The starting design was a 94-residue minibinder that laid its strands against an RNA-binding protein from a Desulfobacteraceae bacterium. The target sequence may represent just one domain of that protein.

Target: MEAEEMVGRAARALAVHPEALTIREISGKRVSIVELTVSPEDFKTFSNRRKKDAETLRDITAAAAKKLNKILVLEIVGQTQPKWAL

Starting design: DVATIEIDYADAGKVGPNQFYWRIPVTGTRVRVRVRLPKPRPSVTVELLPSIRGKKLKPGDNILTATVTLNGNVVDIDVEFKTKPDFLTIFIEL

Structure prediction before any mutation:
Amino acid sequence: MEAEEMVGRAARALAVHPEALTIREISGKRVSIVELTVSPEDFKTFSNRRKKDAETLRDITAAAAKKLNKILVLEIVGQTQPKWAL
Amino acid sequence: DVATIEIDYADAGKVGPNQFYWRIPVTGTRVRVRVRLPKPRPSVTVELLPSIRGKKLKPGDNILTATVTLNGNVVDIDVEFKTKPDFLTIFIEL
């Protein structure tokens, strides 16, 4: 099971807008960057270290890192509002 | 000619107490980066992770050449890519 699959399942379960969520892994030898692109609302939640859902996602990412014997870096990226939505 | 991007540990993301990363946007196929660490080190482990939207890259993919040197607390990186990536993530472990 890949890091992006493990973290992505957790992120979609926690997200307010899972339909807008995308995830990808940028793989290195010992480290992978798990890039999670989310709606603006989910960005406020997941990027706030004091929120329970953000802590849960980071704990799951840490557990995935141990299972895969890799270093995982979780990056939360907010979607910009599309120009046509203004 | 390529200008050197200067970054330091104060701007880094952290995974653990000795594991730093930076994500820089890339504007060409060659990048020079100077990284300042919190203190001099005898050695460091460096990983360079270019990313291209819509592509899954394996370690070492998209890198033509890479030179990484450590002098005291300064890591100099000079990397050339096959194709301009969107970002370069630099990971350093002390």

Binder residues V15, Q19, Y21, L49, T89 and F91 covered a hydrophobic strand surface formed by the target's I26, V31, I33, I71 and V73. Binder E47 and P59 met the target's G28–R30 loop, while binder R23 and E93 made salt bridges to target E35 and R30, respectively. All structures and effects described here came from computational prediction, not from measurement. Each step altered the best binder so far, called the parent sequence.

The first replacement was E47G, on strand 5. The glutamate had hydrogen-bonded to the backbone of target K29 and R30 and lain against those residues and V31. The result was a large predicted loss, with no reliable binding pose. Glycine has no side chain to reach the loop, so an anchor had probably been removed.

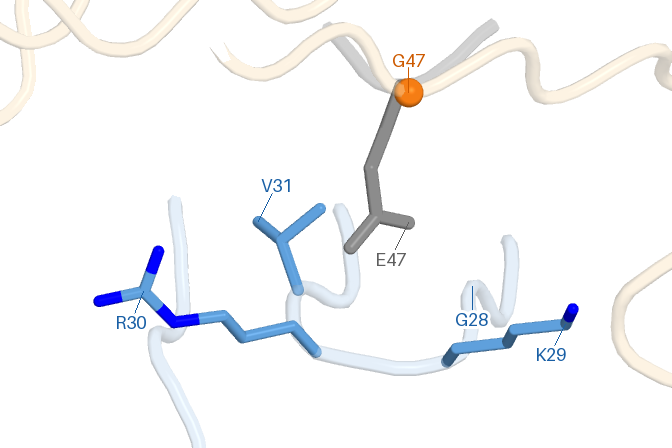
E47G beside target G28, K29, R30 and V31, with the old side chain gray, the new one orange and the target's residues blue. Throughout, dashed lines are the polar contacts of just the one model drawn; the text goes by what most predictions agree on, which may be fewer bonds.

Step 2 tried E47Q at the same loop-binding position. Predicted affinity decreased, and the binder could not be placed with confidence. Glutamine has nearly glutamate's shape, which suggested that charge mattered: a carboxylate is a better acceptor for backbone NH groups and complements a basic loop.

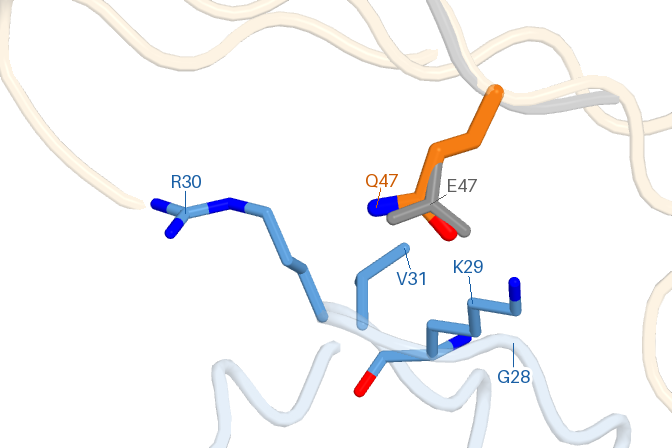
E47Q near target G28, K29, R30 and V31.

Step 3 combined R53Y, P59K and E93V. Binder R53 had grazed target R24, P59 had rested on target G28 and K29, and E93 had paired with target R30. The variant was expected to be a weaker binder, and its pose was uncertain. Losing a salt bridge or adding lysine beside a basic loop could each have contributed.

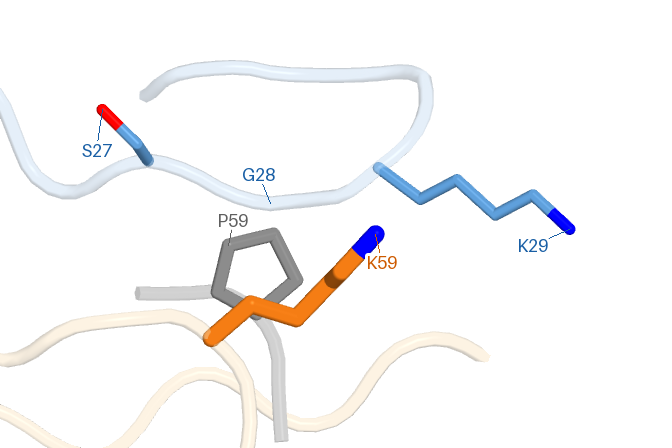
P59K near target S27, G28 and K29.

In step 4, F91K replaced a strand 8 ring that sat on target V31 and I71. It was predicted to be very harmful, and no dependable pose emerged. Burying a charge against these nonpolar side chains was probably costly.

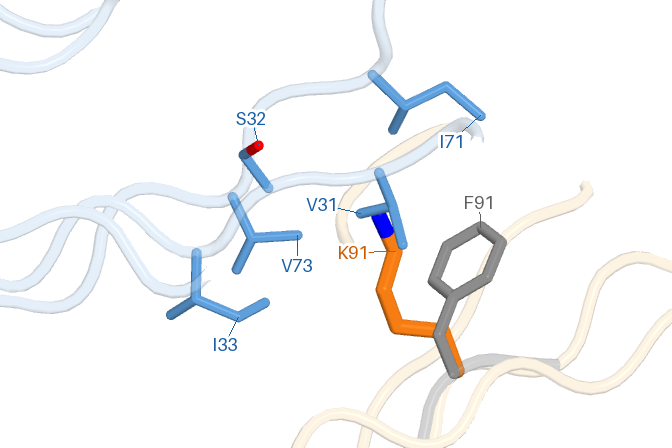
F91K, overlaid on the parent's pose, with target V31, I33, I71 and V73.

Step 5 made T89Y on the same strand, where threonine had touched target I33. This brought a large predicted gain and became the parent sequence. Tyrosine reached target I26, I33 and E35 and hydrogen-bonded to E35, while binder S51 gained a hydrogen bond to target R24. A ring with a polar tip apparently suited this boundary between hydrophobic and charged surface.

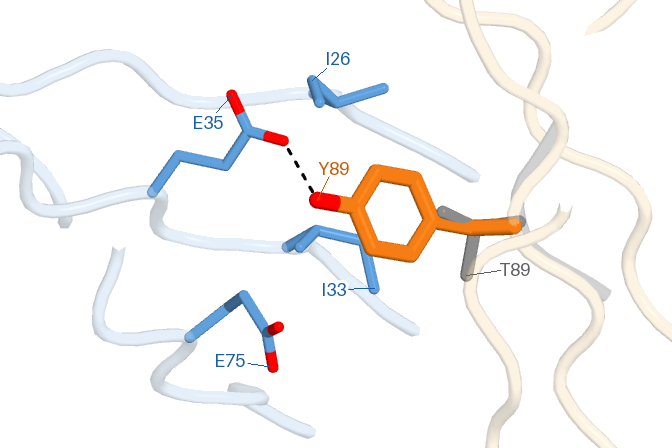
T89Y among target I26, I33, E35 and E75.

Step 6 introduced L49R, S51E and P59D. Binder L49 had covered target I26, S27, G28 and V31, S51 had bonded to target R24, and P59 had leaned on the target loop. Predicted affinity decreased sharply, leaving no trustworthy pose. Arginine on the hydrophobic patch was a plausible cause, though not one tested separately.

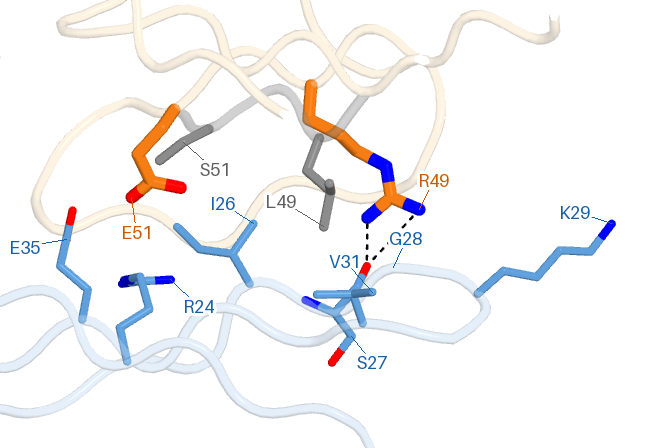
L49R and S51E near target R24, I26, G28 and V31.

Step 7 joined L57F and K58R, at loop residues that only brushed target S27, with F91Q, at the ring over target V31 and I71. The variant was expected to be a much weaker binder. The pose moved, Q91 hydrogen-bonded to the backbone of target V31, and the new loop residues made little or no contact. Together with F91K, this suggested that position 91 needed nonpolar packing.

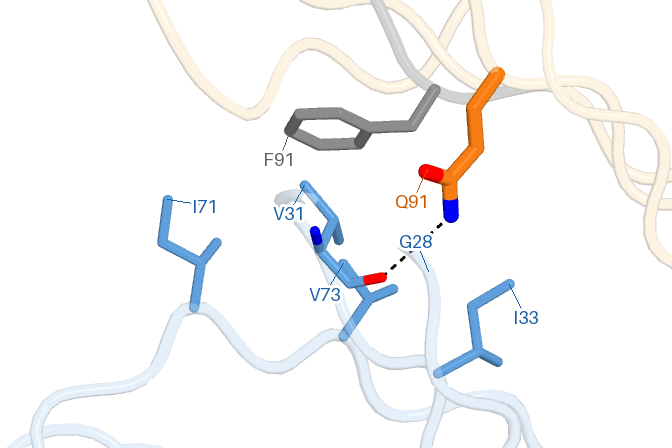
F91Q with target V31, I33, I71 and V73.

In step 8, T45F changed a strand 5 residue that scarcely reached target R30. Predicted affinity increased, and the replacement was kept. The ring lay against R30, while binder E47 added a hydrogen bond to the backbone of target V31 and binder L49 reached target I33. Aromatic rings pack well on arginine, which may explain the gain.

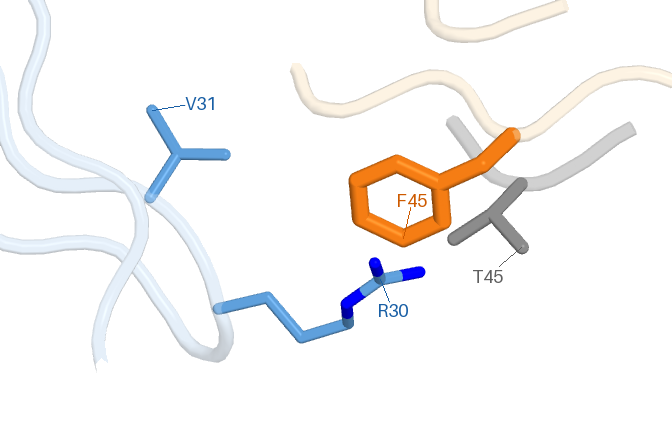
T45F beside target R30 and V31.

Step 9 tested L57V, shortening the loop residue that skimmed target S27. It was predicted to be harmless but no improvement, so the parent sequence stayed. Valine only grazed target I26, apparently trading one marginal contact for another.

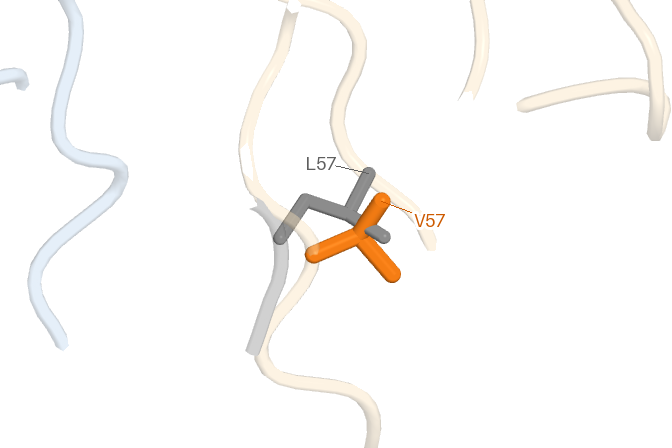
L57V, with no target residue near enough to be shown.

Step 10 combined L57V with K14D and G60E. Besides L57's light touch on target S27, the backbone of binder K14 had bonded to target R49, while G60 had no lasting contact. There was a predicted gain, and all three entered the parent sequence. V57 now lay on target I26 and made a backbone-to-backbone hydrogen bond with S27. D14 hardly touched R49, and E60 stayed clear of the target. Since L57V alone had been neutral, the acidic replacements presumably contributed, but their contacts did not show how.

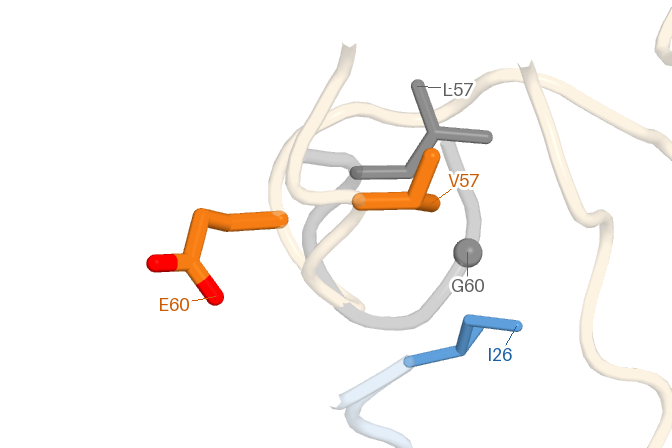
L57V and G60E, with target I26.

Step 11 made Y21D, F45Y and Y89L. Binder Y21, on strand 3, had contacted target V73, E75 and W84, hydrogen-bonding to the latter two. F45 had covered target R30, and Y89 had spanned target I26, I33, E35 and E75. The set was predicted to be very harmful. In a shifted pose, Y45 still met R30, but D21 retained only V73 and L89 touched just I33 and V73. Losing the reach and hydrogen bonds of two tyrosines was the likely reason.

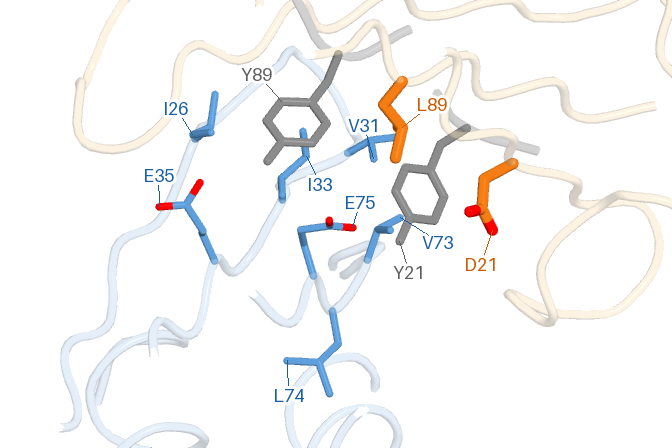
Y89L and Y21D near target I26, I33, E35, V73 and E75.

Step 12 tried Y89L with K58H and P59N. Binder Y89 had bonded to target E35, K58 had brushed target S27, and P59 had rested along target S27–K29. A large predicted loss followed. The binder shifted, H58 remained marginal, N59 lost steady contact, and L89 kept target I26 and I33 but not E35. This again hinted that hydrophobicity alone was insufficient at position 89, although losing the proline could also have mattered.

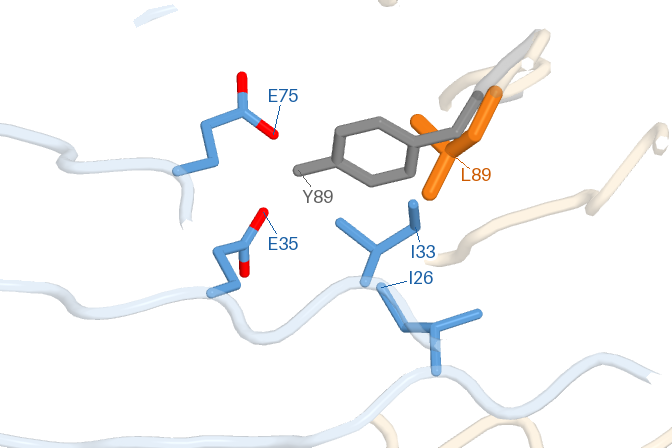
Y89L among target I26, I33, E35 and E75.

In step 13, I52V trimmed a loop residue whose backbone hydrogen-bonded to target R24. Predicted affinity was essentially unchanged, and the replacement was not kept. The bond survived, as might be expected of a main-chain contact.

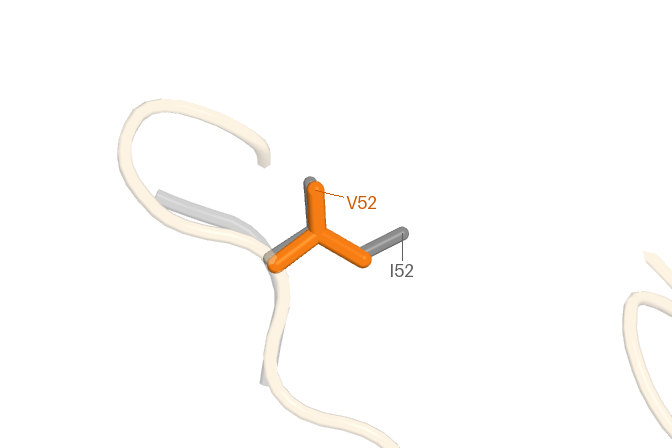
L-isoleucine replaced by valine in I52V, with no target residue close enough to appear.

Step 14 brought together Q19P, S51A and E93Y. Binder Q19 had lightly touched target I71, S51 had bonded to target R24, and E93 had paired with target R30. The variant was expected to be a far weaker binder and had no convincing pose. Two polar interactions were removed, and proline may have distorted strand 3, but these effects could not be separated.

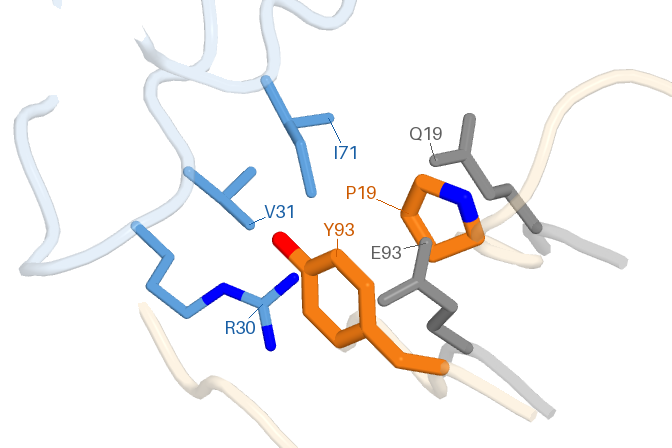
E93Y and Q19P, overlaid on the parent's pose, with target R30, V31 and I71.

Step 15 made F45R, L49K and P59S. Binder F45 had lain on target R30, L49 on target I26, V31 and I33, and P59 on target S27–K29. Predicted affinity decreased steeply, and the pose was unresolved. Arginine facing arginine and lysine on a hydrophobic patch were both plausible mismatches.

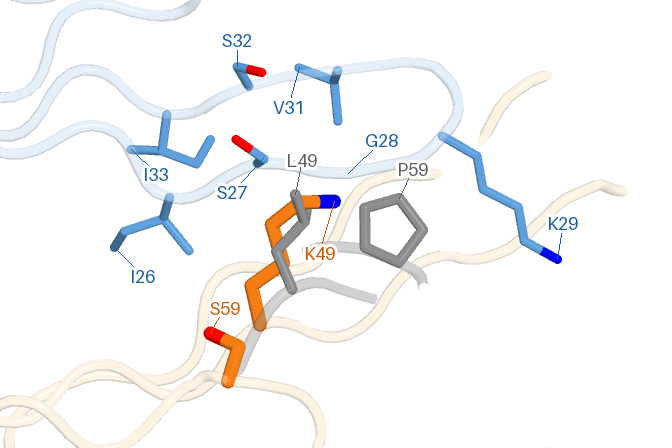
L49K and P59S near target I26, G28, K29, V31 and I33.

Step 16 combined A10G, E47R and K58R. The backbone of binder A10 had bonded to target K83, E47 had gripped the backbone of target K29–V31, and K58 had grazed target S27. The outcome was a large predicted loss. R47 barely reached V31, G10 and R58 had no stable contacts, and several binder contacts with target W84 disappeared. Charge reversal at position 47 probably contributed, consistent with both earlier replacements there.

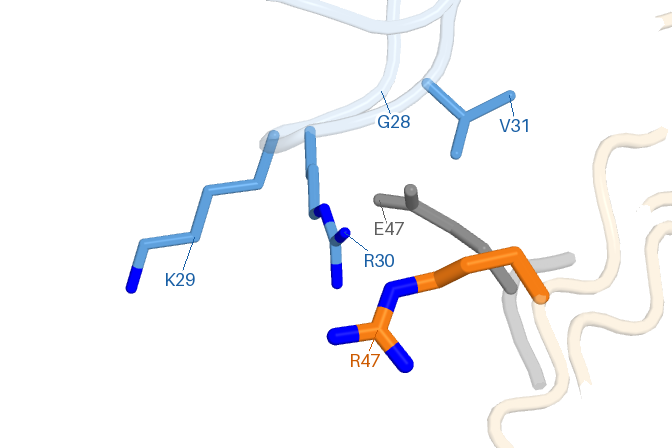
E47R beside target G28, K29, R30 and V31.

The best design was therefore the parent sequence from step 10, carrying K14D, T45F, L57V, G60E and T89Y. It had a confidently modelled interface and was expected to be a much stronger binder than the starting design.

Final design: DVATIEIDYADAGDVGPNQFYWRIPVTGTRVRVRVRLPKPRPSVFVELLPSIRGKKVKPEDNILTATVTLNGNVVDIDVEFKTKPDFLYIFIEL

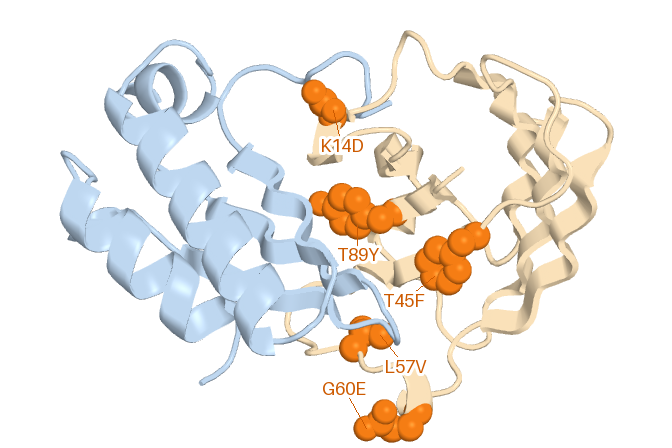
The whole final complex, with the target pale blue, the binder pale orange and side chains that differ from the start as orange spheres.

For this target, the predictions favored a hydrophobic center with well-matched polar edges. Single replacements gave the clearest support to four binder positions: glutamate at 47 for the backbone of target K29–V31, phenylalanine at 91 over target V31, I71 and V73, tyrosine at 89 bridging target I26 and I33 to E35, and phenylalanine at 45 against target R30.

Less directly, they favored keeping binder L49 on the hydrophobic patch, P59 against the target loop, S51 and E93 with target R24 and R30, and Y21 with target E75 and W84. Binder positions 52 and 57 tolerated valine. The changes to avoid, by these predictions, were charged or polar side chains over the hydrophobic center, positive charge facing target K29 and R30, and loss of the carboxylate at binder position 47.